# A minibinder against the helical face of a phage metallopeptidase

The surface covered by the binder is mostly helical, with hydrophobic and aromatic side chains lying among histidines and charged residues. It belongs to a metallopeptidase from unclassified Caudoviricetes, and the sequence may represent a single domain.

Target sequence: MLELKTTIQVKIHNNTYNVHLVDEHSKYLIMDDGETHCGITNFVTKNIYIRNDLNDDSLKYTLYHEITHAYIESYGLLQVDWDDEIVADFVANYMIDIFKTIDEITSKLRKVVVNYETNKKKNNKHNF

Starting binder, 64 residues: MSNIEDLSEEVEKRFQEEFKEIFKKYKKKFKKKDKFEALVEMLIEGKELKEKLLEEEKEEKKKQ

Here is the predicted structure of the unmutated complex.
């Protein structure tokens, strides 16, 4: 139900990425190395999967981690040898845009979290 | 500078000046650490700085 139900689209350069909240046991969080991750960015399918049970700090870090991957790929920087000047250029060109993209995702995610918490309280018959 | 349009010109100047210190801090880490992880951490600190400066500007405008 929640695995692909929460989908947030963001445009990064000429790519449209879908950001999905998925359960901690979702197959989408398992890499080819067998390790389970808090988030995964798939450059081929343009899908980003984020674990739906992260606390606020882990969610923020995971979003920055995955969105930065998507920016690096979308602007053709995967194969570049990263030195201090490339990092400075990346930050100068894209940092503010990354902030805006993550604000968009975070804003939409807070609406989803509020709805989830309301439904959970309804199931327990407690009025909070 | 159009990408920093929600900052006043004064706040934008402060952001650029203070961010230089954040960048210098992470420049050392880029040589010794996974550069991607250092980049992500630097971006998060930059966002926190932007939020701090925006909040300070709001408080100053309330006093005017």
């Amino acid at each position: 139900m929640l695995e692909l139900k929460t989908t947030i689209q963001v445009k990064i350069h000429n790519n449209t990425y879908n950001v999905h909240l998925v359960d901690e046991h979702s197959k989408y969080l398992i890499m080819d190395d067998g390790e389970t991750h808090c988030g995964i960015t798939n450059f081929v399918t343009k899908n980003i999967y984020i674990r739906n049970d992260l606390n606020d700090d882990s969610l923020k870090y995971t979003l920055y981690h995955e969105i930065t991957h998507a920016y690096i790929e979308s602007y053709g920087l995967l194969q570049v040898d990263w030195d201090d000047e490339i990092v400075a250029d990346f930050v100068a060109n894209y940092m503010i845009d990354i902030f805006k993209t993550i604000d968009e995702i975070t804003s939409k995610l807070r609406k989803v979290v509020v709805n989830y918490e309301t439904n959970k309280k309804k199931n327990n018959k407690h009025n909070f | 500078m159009s990408n920093i349009e929600d900052l006043s010109e004064e706040v934008e100047k402060r952001f650029q000046e203070e961010f230089k210190e954040i960048f210098k801090k992470y420049k050392k880490k880029f040589k010794k650490k996974d550069k991607f992880e250092a980049l992500v951490e630097m971006l998060i600190e930059g966002k926190e700085l932007k939020e701090k400066l925006l909040e300070e500007e709001k408080e100053e405008k309330k006093k005017q």

All structures and binding outcomes here came from computation, not experiment. Each round applied swaps to the best design so far and was compared with it, and only swaps that together improved on it were kept. Swapped residues always belong to the binder, and the partners they touch to the target.

## The two binder helices

Round 1 combined N3E, at a loop residue grazing target I96, with F30M, at a first-helix residue resting on V87. When the pair was modeled, the complex was essentially unaffected. E3 had no steady partner, while M30 still met V87, suggesting that this contact did not require a ring.

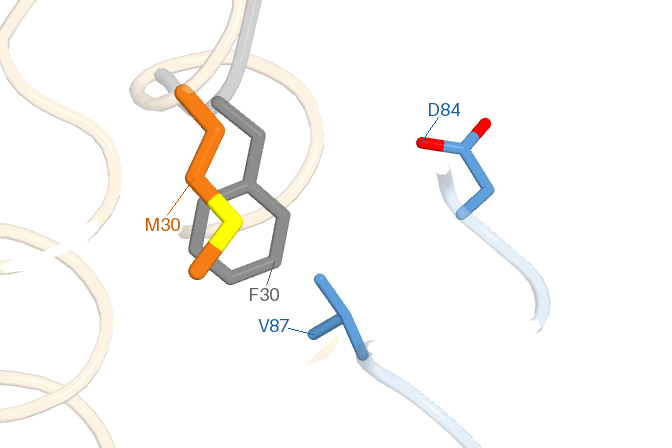
F30M beside target D84 and V87, with the old side chain gray, the new one orange and target residues blue. These views use one predicted model apiece and draw its polar contacts as dashes; the text counts only contacts that most of the models share.

Round 2 made F15L, K27F, E37M and K47A. F15 had touched target M95 and K27 had touched D84; E37 had hydrogen-bonded to Y61 and H65, and K47 had lain against Y64 and F99 while pairing with D103. The predicted effect on binding was negative. L15 shifted to I96, and the E37 hydrogen bonds and K47 salt bridge disappeared, losses that a new bridge from binder K50 to D103 apparently could not offset.

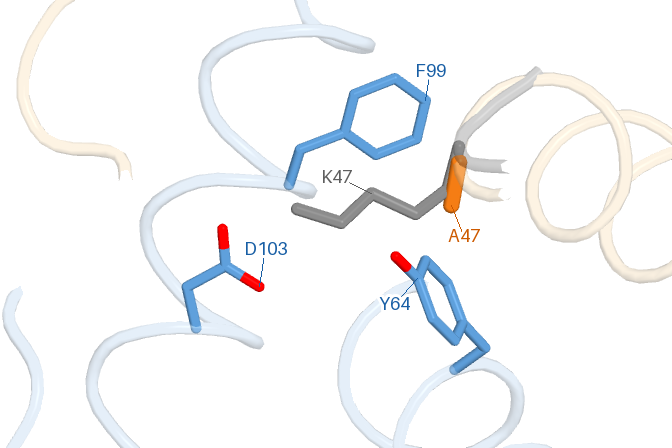
K47A with target Y64, F99 and D103.

Round 3 introduced K35N and F36I in the second helix. K35 had leaned on target W82 and hydrogen-bonded to its backbone, and F36 had covered H65, T68, H69 and I72. Against the best design so far, the computed outcome was a wash. N35 let go of W82 while I36 kept T68 and H69, so a smaller hydrophobic patch seemed sufficient here.

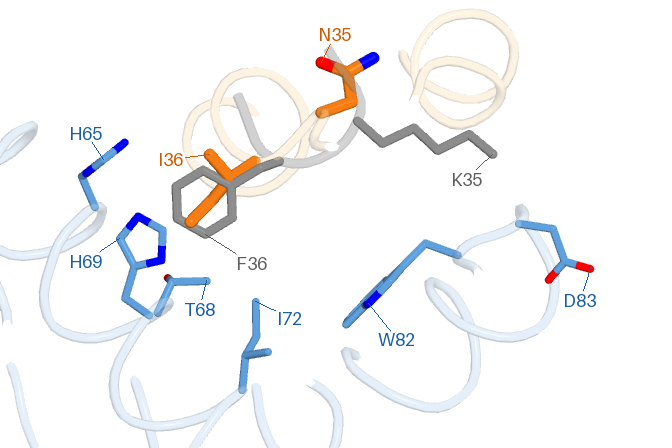
F36I and K35N with target H65, T68, H69, I72 and W82.

Round 4 tried F36Q and E37Y near the target histidines, L39M at a residue touching T68, W82 and F90, and E48D at a salt bridge to K60. Put simply, the binder was predicted to stick less tightly. D48 kept the bridge, but Q36 traded its packing for a hydrogen bond to H69, Y37 only brushed Y61, and M39 exchanged T68 for V87. Poorer coverage around T68 may have contributed.

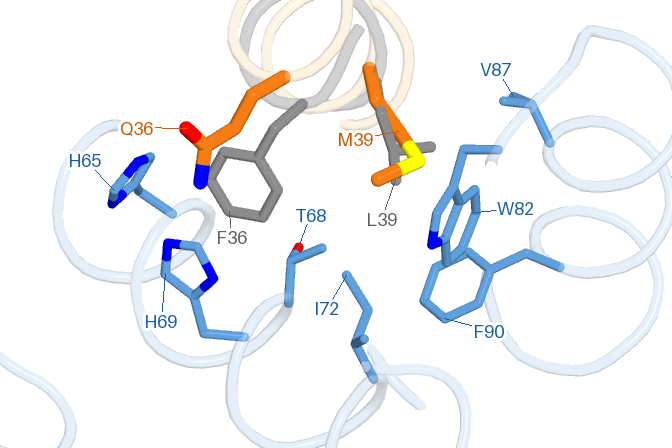
L39M and F36Q with target T68, H69, W82, V87 and F90.

Round 5 brought N3R, F15Y, F19Y and F36V. N3 had grazed target I96, F15 and F19 had shared M95, F19 also reaching V91, and F36 had covered the histidine patch. In the model, the complex was strongly destabilized. The tyrosines kept those partners, but V36 held only H69 and I72, and binder K35 lost its hydrogen bond. Hydroxyls on a nonpolar surface and the smaller valine were both plausible costs.

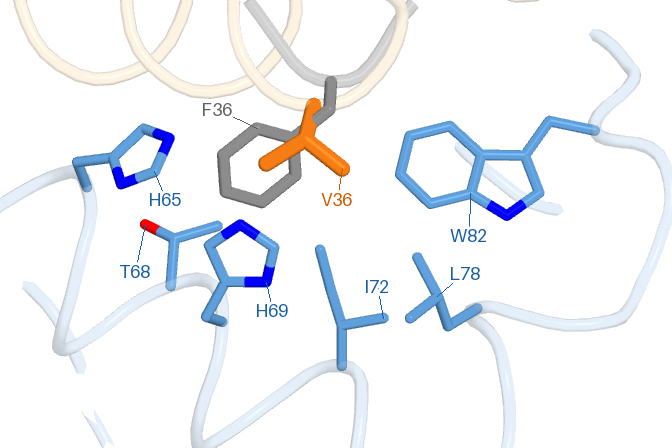
F36V with target H65, T68, H69 and I72.

## The N-terminal loop and the hydrophobic center

Round 6 paired M1N, at a residue without a steady partner, with I4F, at one resting on target I96. The computed effect on binding was positive, and both swaps were carried forward. N1 skimmed N93 and D97, and F4 stayed on I96. The larger ring may have buried more surface, although neither swap was tested alone.

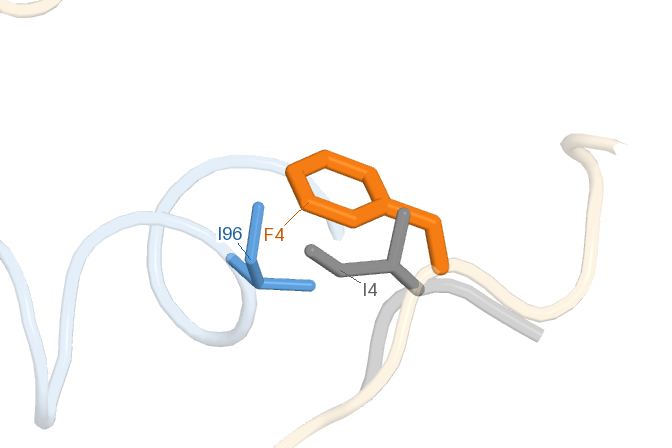
I4F against target I96.

Round 7 made F15V and F19I on the target's V91/M95 patch, F30N at a contact with D84 and V87, and L43S at one with Y64, T68 and M95. The predicted outcome was a large loss. The binder could no longer be placed reliably, probably because several hydrophobic side chains had shrunk or turned polar at once.

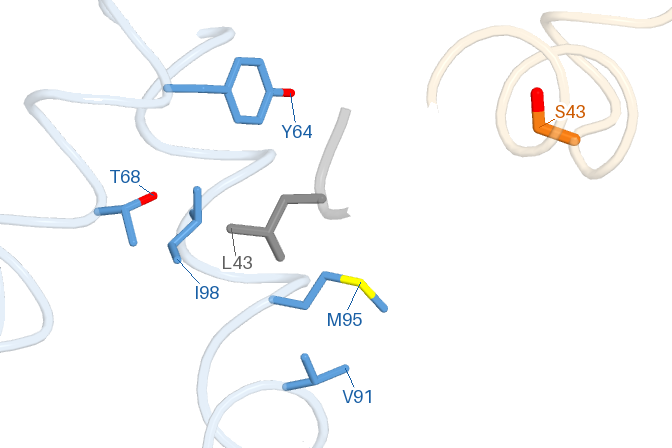
L43S laid onto the earlier design's pose, near target Y64, T68 and M95.

Round 8 combined F30H, at the ring on target D84 and V87, with M42D, at a residue lightly touching V87 and V91. This binder was expected to stick far less tightly. No dependable binding arrangement emerged; a carboxylate beside those valines would plausibly be costly to bury, though H30 may have shared the blame.

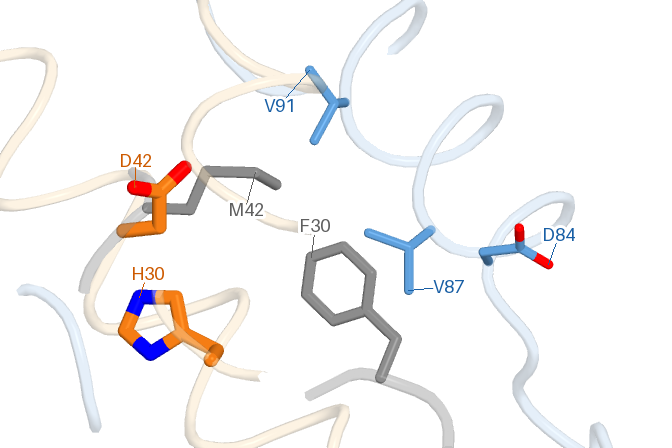
F30H and M42D laid onto the earlier design's pose, near target D84, V87 and V91.

## The flanks and the histidine patch

Round 9 introduced E12M, K24E, F30M and K50Y. E12 and K24 had lacked steady partners, F30 had met target D84 and V87, and K50 had grazed F99. When these swaps were modeled, the complex was stabilized, and all were kept. Y50 lay across I96 and F99, M12 brushed I96, and M30 retained V87. In the binder loop, F4 gained target K100 and D103, and N3 hydrogen-bonded to S107. Fuller coverage around I96 and F99 was a likely reason.

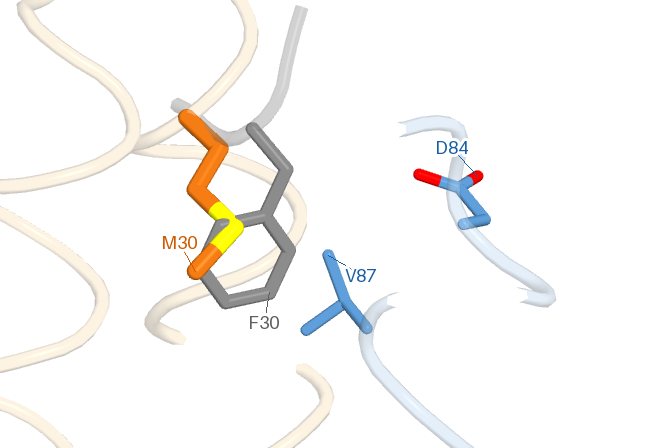
F30M next to target D84 and V87.

Round 10 tried F23Y, K27Q, E37M and I44N. F23 had covered target V87 and A88, K27 had met D84, E37 had by now only grazed Y61, and I44 had spanned Y61 and Y64. The modeled effect on binding was negative. Although M37 settled against Y61 and H65, N44 lost Y61, Q27 scarcely reached D84, and binder E48 lost its salt bridge. Added polarity at packing positions may have outweighed the gains.

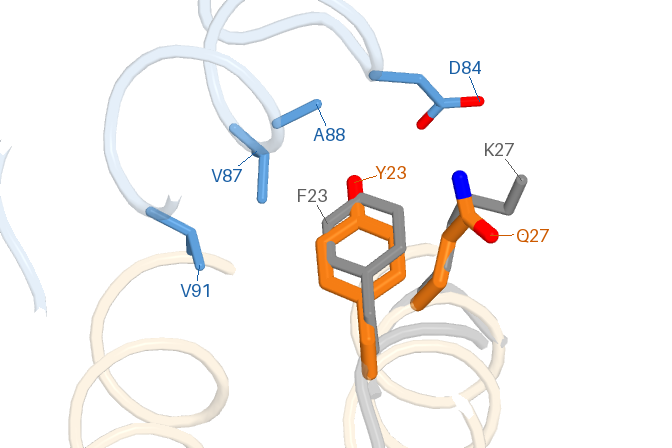
F23Y and K27Q with target D84, V87, A88 and V91.

Round 11 made F19N, K31I, F36L and E37V. F19 had covered target V91 and M95 and F36 the histidine patch, while K31 had been free and E37 near Y61. The computed outcome was a heavy loss. N19 gave up V91 and L36 gave up I72, suggesting that hydrophobic packing had thinned on both binder helices.

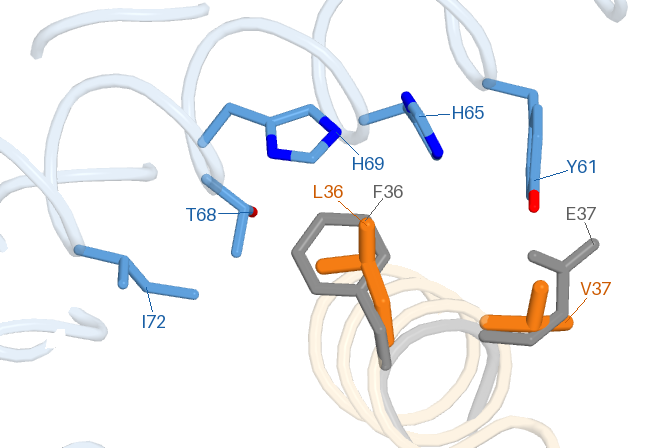
F36L and E37V with target Y61, H65, T68, H69 and I72.

Round 12 brought S2N, K27Y, L43M and Y50L. S2 had touched target E104; K27, D84; L43, Y64, T68 and M95; and Y50, I96 and F99. In short, a looser hold was predicted. Y27 hydrogen-bonded to D84 and M43 additionally reached F90 and I98, but the binder loop lost E104, S107, I96 and D103, which may have mattered more.

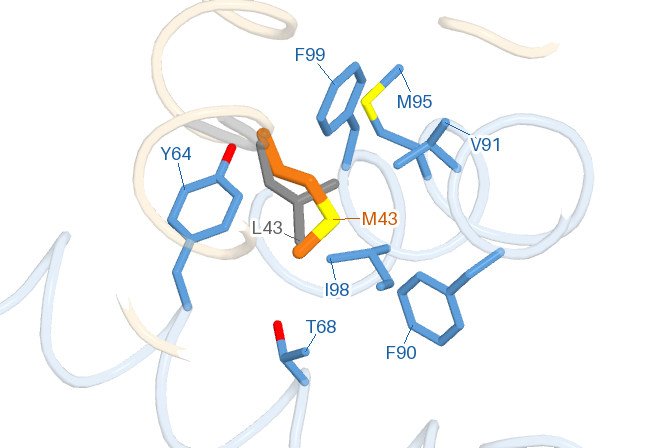
L43M with target Y64, T68, F90, M95 and I98.

## The surface from target W82 to F99

Round 13 combined F4W, L39Q, E48S and Y50Q. F4 had contacted target I96, F99, K100 and D103; L39, T68, W82 and F90; E48, K60; and Y50, I96 and F99. The modeled complex was greatly destabilized. W4 kept only I96 and Q39 only F90, while S48 and Q50 made glancing contacts. Reduced packing and the lost salt bridge probably acted together.

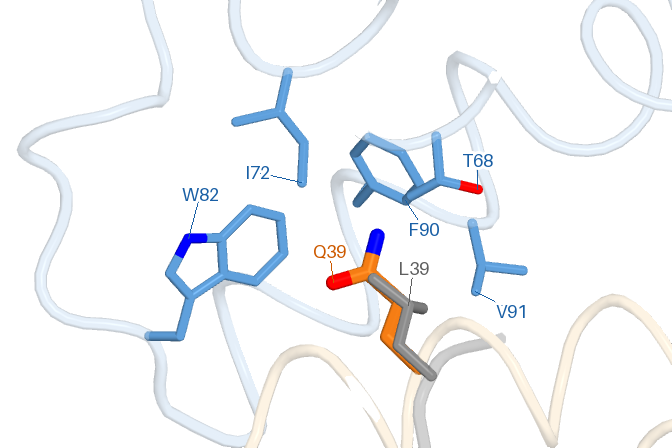
L39Q with target T68, W82 and F90.

Round 14 introduced F4Q at that same loop position, M12I near target I96, F19V over V91 and M95, and K35Y at the hydrogen bond to the W82 backbone. The predicted effect was strongly negative. Y35 spread over W82, D83 and V87, but this apparently could not compensate for Q4 disengaging and V19 losing V91.

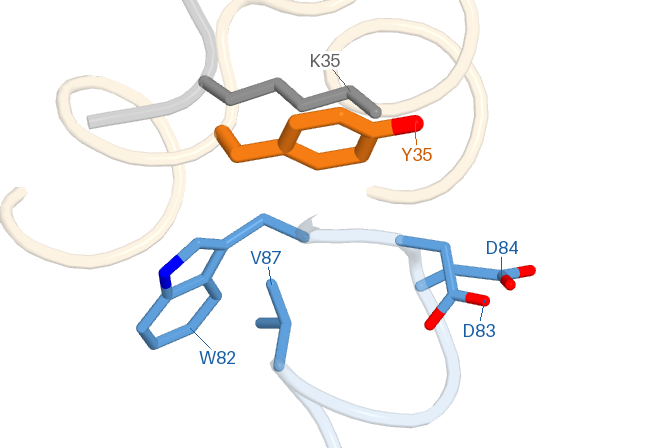
K35Y with target W82, D83, D84 and V87.

Round 15 paired K31E, at a residue with no steady contact, with L43R, at the leucine seated among target Y64, T68 and M95. The computed outcome was a severe loss. No reliable placement was found, most likely because a long, charged arginine did not suit this largely nonpolar site.

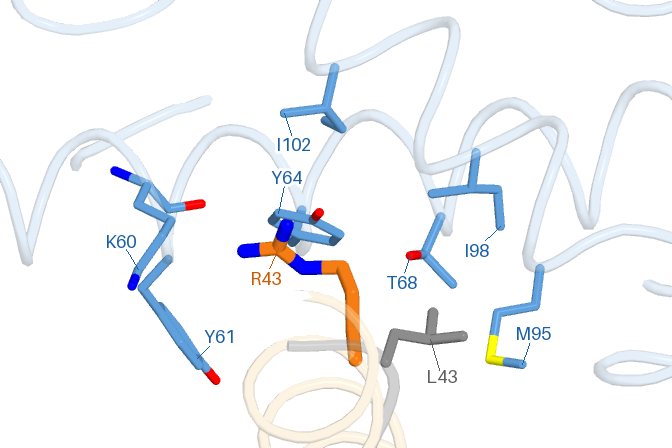
L43R laid onto the earlier design's pose, near target Y64, T68 and M95.

Round 16 made F15M at the contact with target M95 and F36T at the one with H65, T68, H69 and I72. Put simply, the binder was predicted to hold much more weakly. M15 kept M95, but T36 merely skimmed the histidines, and the binder loop lost S107, F99 and D103. Threonine was perhaps too small and polar, although its effect was not isolated.

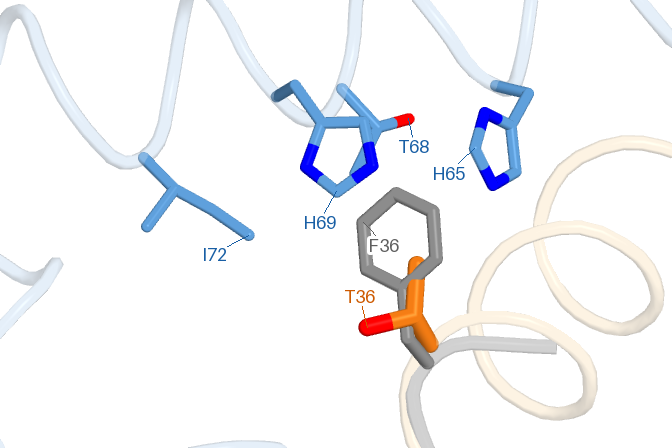
F36T with target H65, T68, H69 and I72.

Round 17 tried F4A, L39R, L43F and E48F. F4 had occupied the target's I96/F99 patch, the leucines had shared T68 and reached W82 and M95 respectively, and E48 had paired with K60. On modeling, the complex was sharply destabilized. The binder shifted, with R39 hydrogen-bonding to the backbone of L77, L78 and V80, and F43 leaving Y64 for I72 and F90. A4 and F48 had no steady partners. The bulkier central residues may have forced a poorer fit.

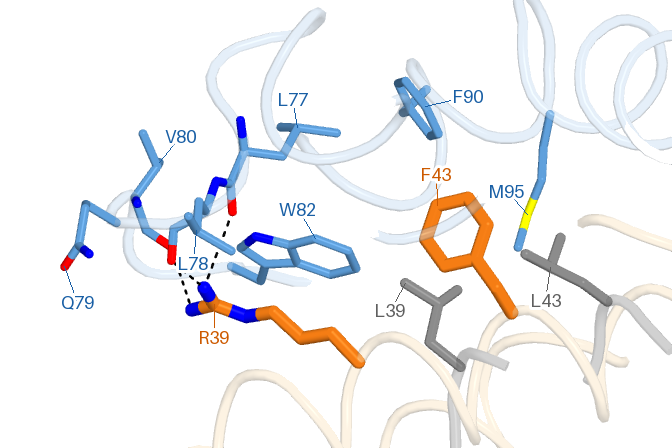
L43F and L39R with target L77, L78, V80, W82, F90 and M95.

Round 18 brought N1M, M12L, M30F and Y50K. N1 had grazed target S107 and K111, M12 had brushed I96, M30 had met V87, and Y50 had covered I96 and F99. The expected effect on binding was negative. F30 kept V87, but K50 hardly reached F99, and the binder loop lost S107, K100 and D103. This largely mirrored round 9, suggesting that coverage around F99 and the seating of the loop were linked.

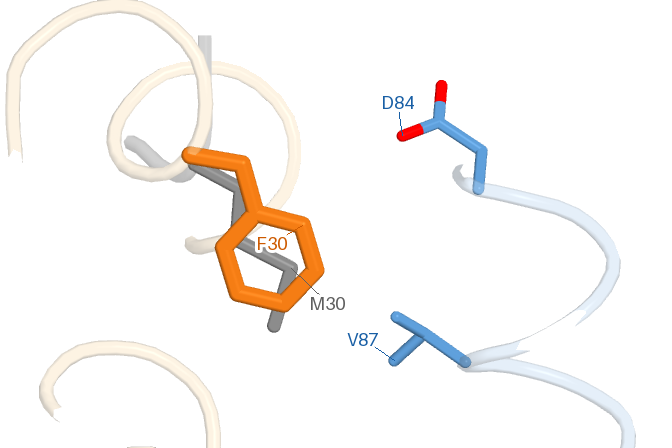
M30F beside target D84 and V87.

## The whole interface

The best design overall came from round 9 and carried M1N, I4F, E12M, K24E, F30M and K50Y.

Final sequence: NSNFEDLSEEVMKRFQEEFKEIFEKYKKKMKKKDKFEALVEMLIEGKELYEKLLEEEKEEKKKQ

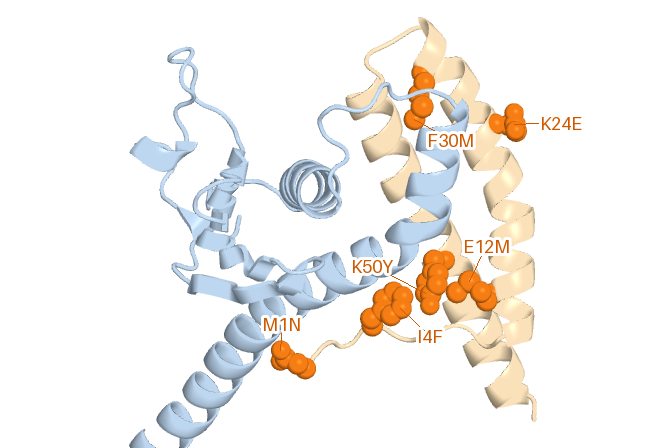
The final complex, with the target pale blue, the binder pale orange and side chains that differ from the start as orange spheres.

The predictions favored a hydrophobic center, with binder F15, F19 and F23 along target V87, A88, V91 and M95, and binder L39, V40, L43 and I44 against target Y61, Y64, T68, W82 and F90. The histidine patch accepted phenylalanine or isoleucine at binder position 36, and position 30 accepted phenylalanine or methionine. Around target I96 and F99, the favored design placed aromatic F4 and Y50, while binder K47 and E48 supplied salt bridges to D103 and K60.

Because swaps always came in groups, these assignments remain inferences. Taken together, the predictions argued against charged or polar residues at binder positions 39, 42 and 43, against replacing the phenylalanines at 15 and 19, and against gaining contacts elsewhere at the expense of the N-terminal loop.